Client: The target is bacteriophage lambda head decoration protein D, from Deinococcus, possibly a single domain: MTNIVRSPRASVDTTSAQFAQQHAGKILGEDVAAGQPMELRPDGKLWRFAGTANSVFFGIAPRSGRTGQPMTAYGLSTQFRAADQTLTIGKTYFLSDTVGEISDTAGTKDANGSFFAVGTSDLIVTRSFGKVG

My starting design is a 90-residue minibinder: MKIKDLEPEIDRVVKKRFDKDLEDIYNASSGRNFLLNSLAARVFKKKGVPYHPNFSLMSEEDQDLFGEVIKLLFKKLLKIAEEYREKLNQ

Predicted structure:
Amino acid sequence: MTNIVRSPRASVDTTSAQFAQQHAGKILGEDVAAGQPMELRPDGKLWRFAGTANSVFFGIAPRSGRTGQPMTAYGLSTQFRAADQTLTIGKTYFLSDTVGEISDTAGTKDANGSFFAVGTSDLIVTRSFGKVG
Amino acid sequence: MKIKDLEPEIDRVVKKRFDKDLEDIYNASSGRNFLLNSLAARVFKKKGVPYHPNFSLMSEEDQDLFGEVIKLLFKKLLKIAEEYREKLNQ
């Protein structure tokens, strides 16, 4: 299992974002970096995706944020600059067993994939909010 | 409704897009893919799969299907763009 190197300039493609799944109004439970996958935990807050018991996938962070700040989550159909490495265009990428990371290989927390490479640095989210990996 | 049931409409959409916007298809394969969402929504609407721009109002099965349509659309568009590029380089 190899985690992709997250882009230091990770960002949501604003054109695709207008057509993508979004949820505003949640508060961060920890610091997150732009482009990191998130989960909604029973406390009602957004955390980096870890596959925590009773949590659900809740998209990716469109920007970096600190605990206690509001964050809009971006989900299904969001295209974002994800990688500081060359992705394999046309391949599925996965929520990693490593907290807040995206992997090129299926893991215990995501067997089916949640992202799809549509450019050498870009992923599109293919997994809706609320899915358990 | 399964991805195989949608594939004929996906093929029709891909062919129509190719005939009109070859340069945009080529550029989309290099990472600018905002059209995938609208094409997938059109496939849903044409085939009668309930589509809502607020995806939370769609069933979980249909949300998963939308993701599968996105992937299949991209793969087909990428293949056509690569074939076109090869012809230009002959």

Where does it sit?

Consultant: Binder helices 3 and 4 and the loop between them cover a target surface that includes Phe19, Gln21, Leu76, Ser77, Ile89, Phe116, Val118 and Ile124. Every structure and binding outcome here is computed, not measured.

Client: Is G31K+E60P+L78Y worth pursuing for binding?

Consultant: Yes, it is predicted to bind better and becomes the current lead. In helix 4, Tyr78 rests against target Ile89, which leucine only grazed, while binder positions 31 and 60 lose faint contacts. Binder Ser29 and Arg32 gain hydrogen bonds to target Gln79. Tyrosine's reach may help, but no mutation is isolated.

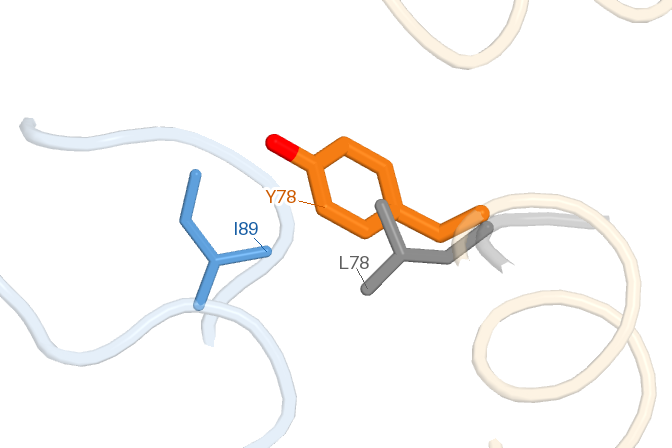
L78Y beside target Ile89, with the old side chain gray, the new one orange and target residues blue. The close-ups each come from a single predicted structure, whose polar contacts are dashed; the discussion ignores those that don't recur across predictions.

Client: Does N33Q+F74P favour binding or disfavour it?

Consultant: The prediction strongly disfavours it. In helix 3, Gln33 loses asparagine's hydrogen bond to target Ser16. In helix 4, Phe74 covers target Ile89, Phe116 and Val118, whereas proline reaches only Phe116 and may also strain the helix.

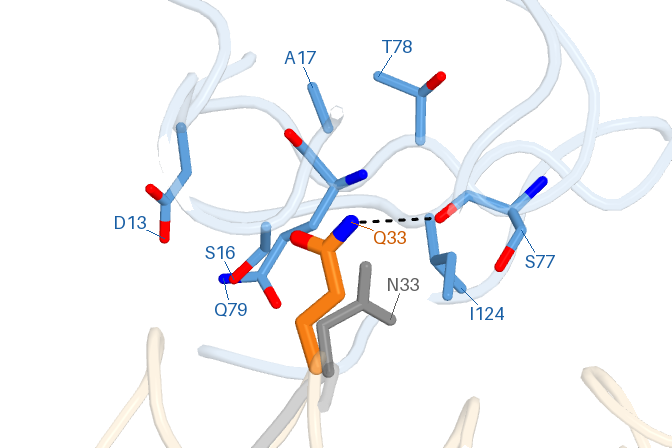
N33Q among target Ser16, Ser77, Thr78 and Gln79.

Client: Could F74L alone boost affinity?

Consultant: No, it likely reduces it. Leucine touches target Phe116 and Ile124 but lets go of Ile89 and Val118, and binder Arg32 loses its salt bridge to target Asp122. Being hydrophobic seems insufficient without the ring's breadth.

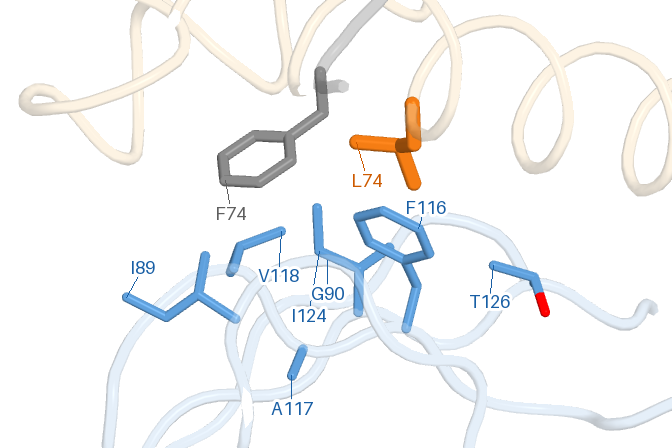
F74L with target Ile89, Phe116, Val118 and Ile124.

Client: Does binding get worse or better with S29G+F74L+K75E?

Consultant: Worse, most likely, and the binder shifts. Gly29 in helix 3 loses serine's backbone hydrogen bond to target Gln79. Leu74 keeps only target Phe116, which Glu75 touches as lysine did. F74L could account for the decline by itself.

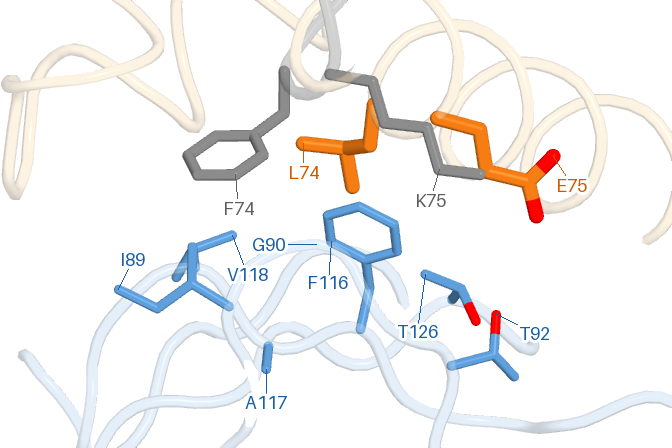
F74L and K75E near target Ile89, Phe116 and Val118.

Client: Is F66K worth pursuing?

Consultant: Yes, predicted binding improves, making this the current lead. Phe66 in helix 4 has had no stable contact since the first round. Lysine hydrogen-bonds to target Ser77 and the backbone of target Phe19, so its long, amine-tipped chain apparently finds polar partners that a ring cannot use.

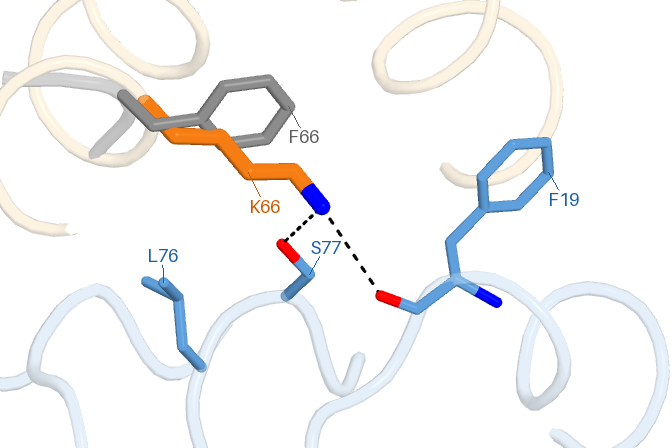
F66K with target Phe19, Leu76 and Ser77.

Client: Is R32K favourable or unfavourable?

Consultant: Very unfavourable, by prediction. Lysine at this helix 3 position keeps arginine's contacts with target Val118 but loses the hydrogen bond to Gln79 and the salt bridge to Asp122. The charge is unchanged, so arginine's branched tip, able to bond in several directions, probably matters.

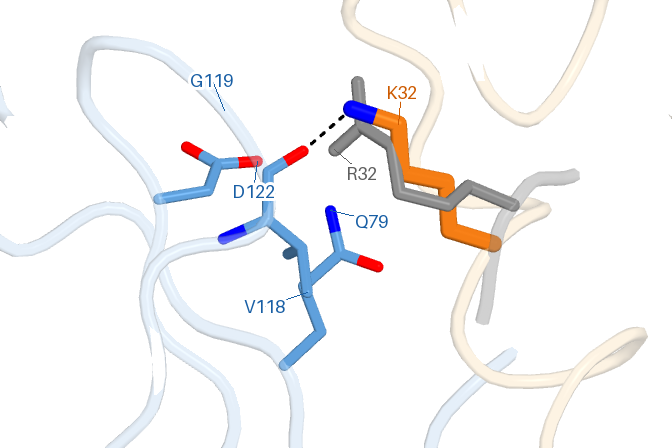
R32K among target Gln79, Val118 and Asp122.

Client: Could F74Y strengthen binding?

Consultant: No, it is predicted to be much weaker. The variant has no reliable placement, so its contacts are unknown. Perhaps the added hydroxyl is unwelcome in the greasy patch of target Ile89, Phe116 and Val118.

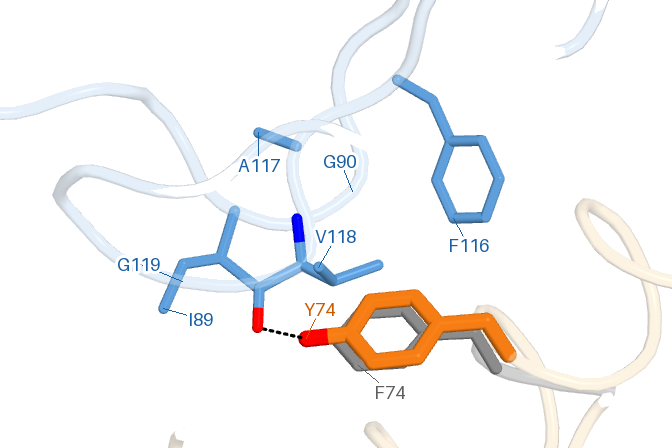
F74Y near target Ile89, Phe116 and Val118.

Client: Is binding worse or better with S29A+R32Q?

Consultant: Most likely far worse. Ala29 loses the backbone hydrogen bond to target Gln79. Gln32 preserves arginine's contacts with target Gln79 and Val118 but, being neutral, forms no salt bridge to Asp122. R32K loses that bridge too, which suggests it matters, though S29A may contribute here.

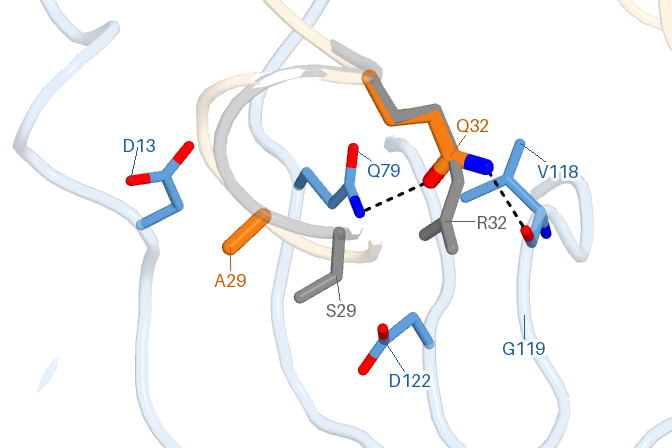
R32Q and S29A with target Asp13, Gln79, Val118 and Asp122.

Client: Is F34Y+F74Q worth taking further?

Consultant: No, predicted binding is far poorer, and the pose is too uncertain to read. In the current lead, Phe34 in helix 3 lies against target Ser16 and Phe19. Both mutations add polarity where phenylalanine was packing, and either could be responsible.

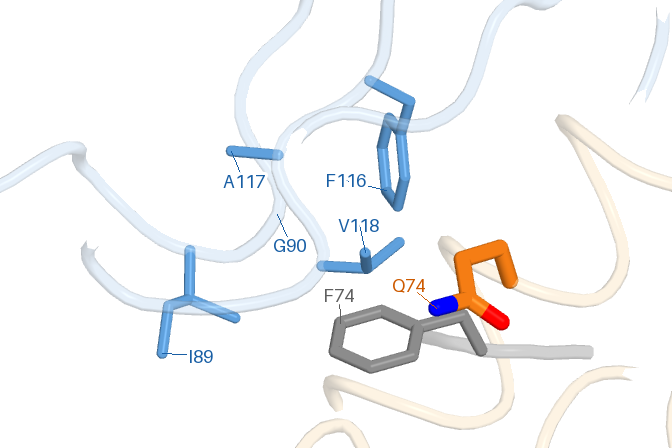
F74Q near target Ile89, Phe116 and Val118.

Client: Does F55L+P60E help or hinder binding?

Consultant: It is predicted to help, and becomes the current lead. In the loop, Leu55 keeps phenylalanine's contacts with target Gln21 and Leu76 but drops Ala20. The restored Glu60 meets target Lys131, an opposite charge, where proline had no stable partner. Binder Ser56 and Gln63 gain hydrogen bonds to target Gln21, perhaps given room by the smaller leucine, though the credit can't be divided.

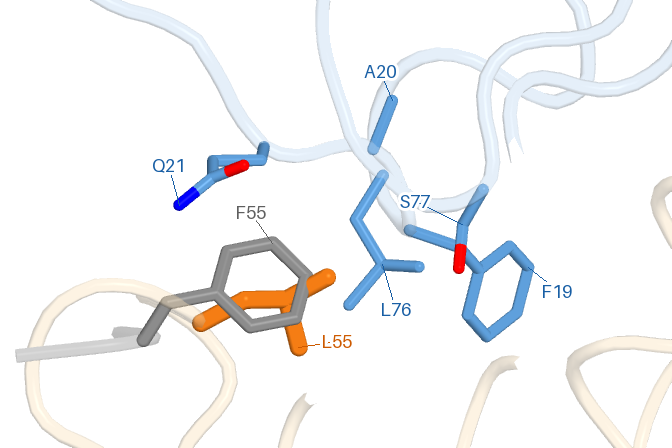
F55L beside target Ala20, Gln21 and Leu76.

Client: Could N33Y+E60L+F74L raise affinity?

Consultant: No, it likely lowers it sharply. Tyr33 spreads onto target Phe19 but loses the hydrogen bond to Ser16. Leu60 leaves target Lys131, and Leu74 again misses Ile89 and Val118. The binder shifts, possibly to accommodate the bulky tyrosine.

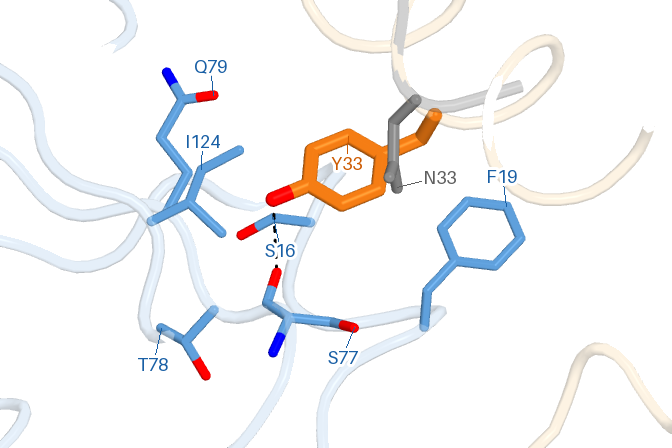
N33Y among target Ser16, Phe19, Ser77 and Gln79, with the old binder laid onto the new pose.

Client: Does binding get worse or better with F34W?

Consultant: Most likely neither, so the current lead stays. Tryptophan keeps target Phe19 and trades Ser16 for Gln18. There seems to be room for a larger aromatic, but no reward.

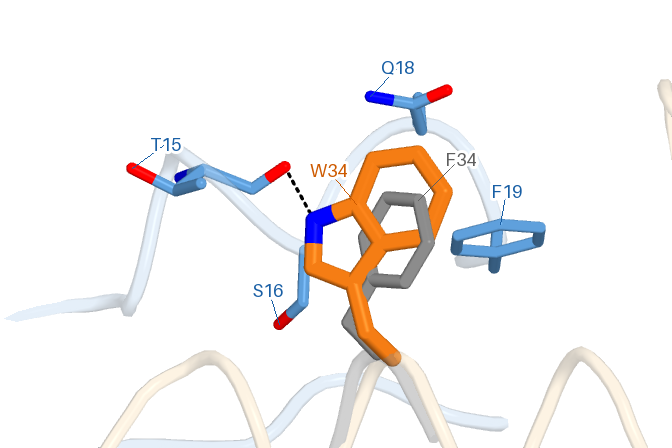
F34W with target Ser16, Gln18 and Phe19.

Client: Is D64Q worth pursuing?

Consultant: Not for binding, which is predicted to be about the same. Asp64 in helix 4 only brushes target Ser128, and glutamine finds no lasting partner, so this position appears peripheral.

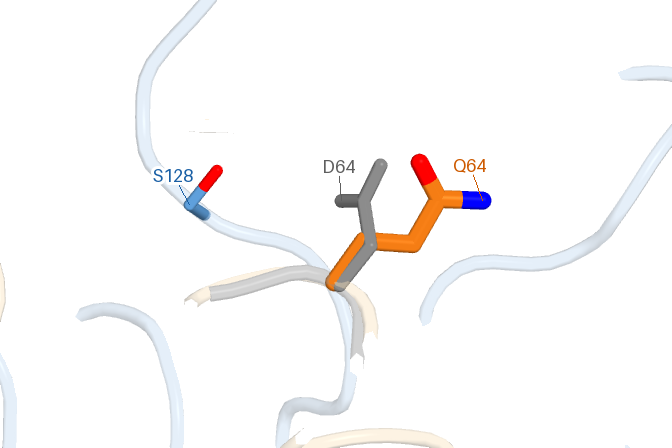
D64Q near target Ser128.

Client: Does N33L+F74L favour binding or disfavour it?

Consultant: The prediction disfavours it. Leucine is close to asparagine in size, but Leu33 makes neither of its hydrogen bonds, to target Ser16 and the Ser77 backbone. Leu74 loses target Ile89 and Val118, and the pose moves. Since F74L is unfavourable alone, the cost of N33L is unclear.

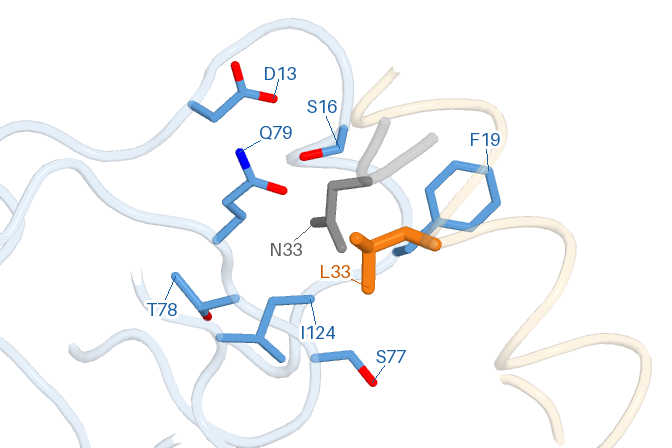
N33L among target Ser16, Phe19, Ser77 and Ile124.

Client: Could F34H+S56Q+Y78K boost binding?

Consultant: No, a large drop is expected. His34 keeps target Phe19 but loses Ser16. Gln56 in the loop touches target Gln21 without serine's hydrogen bond. Lys78 still reaches target Ile89, but brings a charge to a hydrophobic neighbour. These costs may add up.

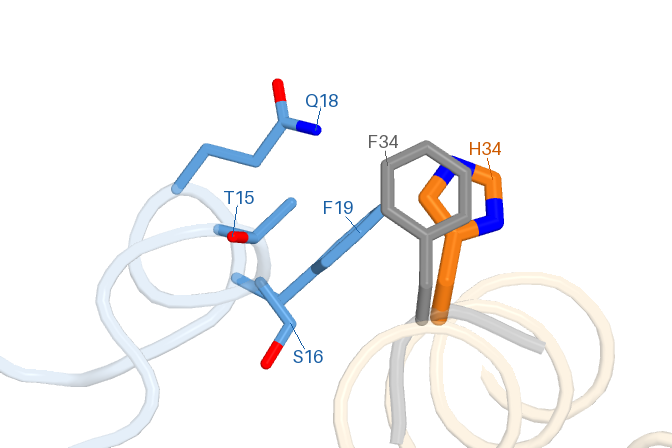
F34H with target Ser16, Gln18 and Phe19.

Client: Is S29D+F74R worse or better for binding?

Consultant: Much worse, most likely, with no trustworthy pose to inspect. Arg74 would put a charge into the hydrophobic patch that phenylalanine covers, and Asp29 might repel target Asp13, but both ideas are conjecture.

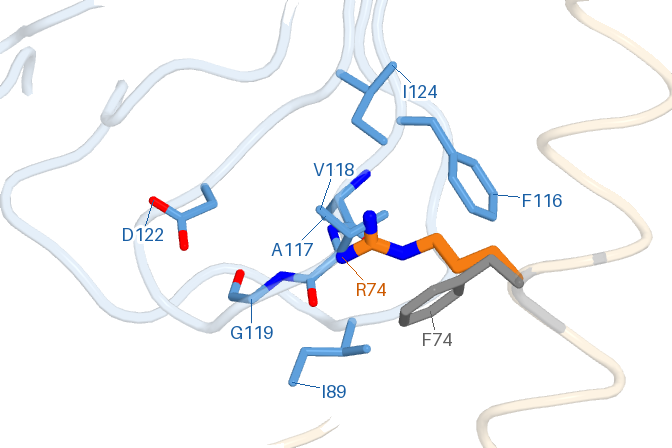
F74R near target Ile89, Phe116 and Val118, with the variant laid onto the earlier design's pose.

Client: Is L55H+E82I worth keeping?

Consultant: No, it is predicted to bind worse. His55 adds target Ala20 to leucine's contacts, while binder Ser56 loses its hydrogen bond to target Gln21. That resembles the arrangement with Phe55, hinting that a ring hinders this bond. Position 82 in helix 4 has no stable target contact either way, though an indirect effect is possible.

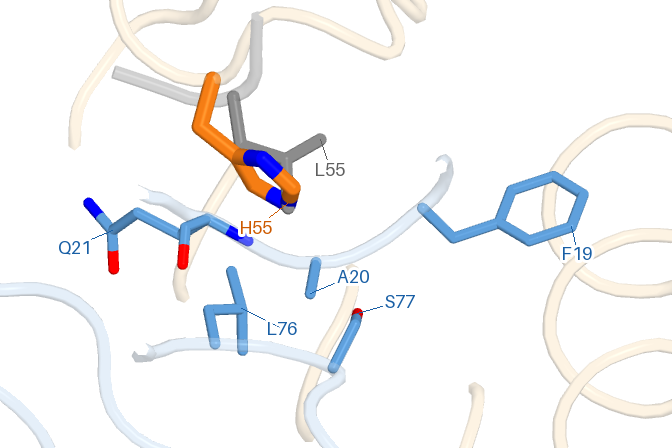
L55H beside target Ala20, Gln21 and Leu76.

Client: Does S29V+N33Q+E60K favour binding or disfavour it?

Consultant: It is strongly disfavoured in the prediction, and the contacts don't readily say why. Val29 keeps the backbone bond to target Gln79 and adds contact with Asp13, and Gln33 keeps asparagine's partners. Lys60 leaves target Lys131 for Ser128 and Gly130, so charge repulsion is one possibility.

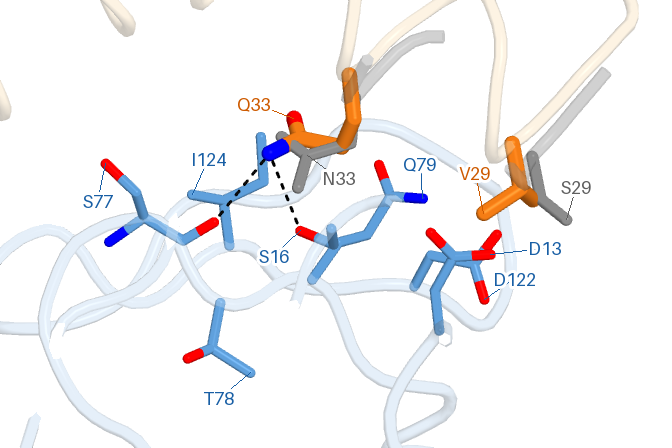
N33Q and S29V with target Asp13, Ser16, Ser77 and Gln79.

Client: Which design is best overall?

Consultant: The current lead, G31K+F55L+F66K+L78Y relative to the start, with Glu60 restored. It is predicted to bind far better than the starting design, through a confidently modelled interface. Its sequence is: MKIKDLEPEIDRVVKKRFDKDLEDIYNASSKRNFLLNSLAARVFKKKGVPYHPNLSLMSEEDQDLKGEVIKLLFKKLYKIAEEYREKLNQ

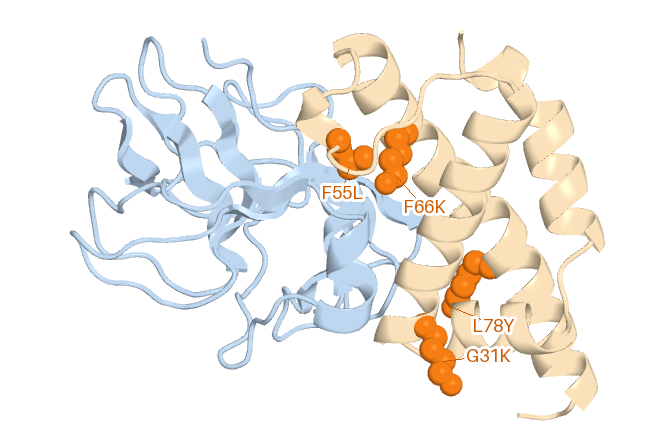
The final complex, with the target pale blue, the binder pale orange and side chains that differ from the start as orange spheres.

Client: So what does this target want from a binder?

Consultant: The predictions favour a hydrophobic anchor alongside precisely placed polar groups. The clearest evidence is for binder Phe74 on target Ile89, Phe116 and Val118, binder Arg32 linking target Gln79, Val118 and Asp122, and binder Lys66 bonding to target Ser77 and the Phe19 backbone. Binder position 34 takes phenylalanine or tryptophan against target Phe19.

With less certainty, because these mutations come in groups, they favour a small polar Asn33 at target Ser16 and Ser77, Ser29 with its backbone bond to target Gln79, a compact Leu55 and Ser56 at target Gln21, an acidic Glu60 near target Lys131, and an aromatic Tyr78 on target Ile89.

They argue against shrinking binder Phe74 or making it polar, and against replacing binder Arg32, even with lysine. Substitutions that look conservative can be among the costliest in predicted binding.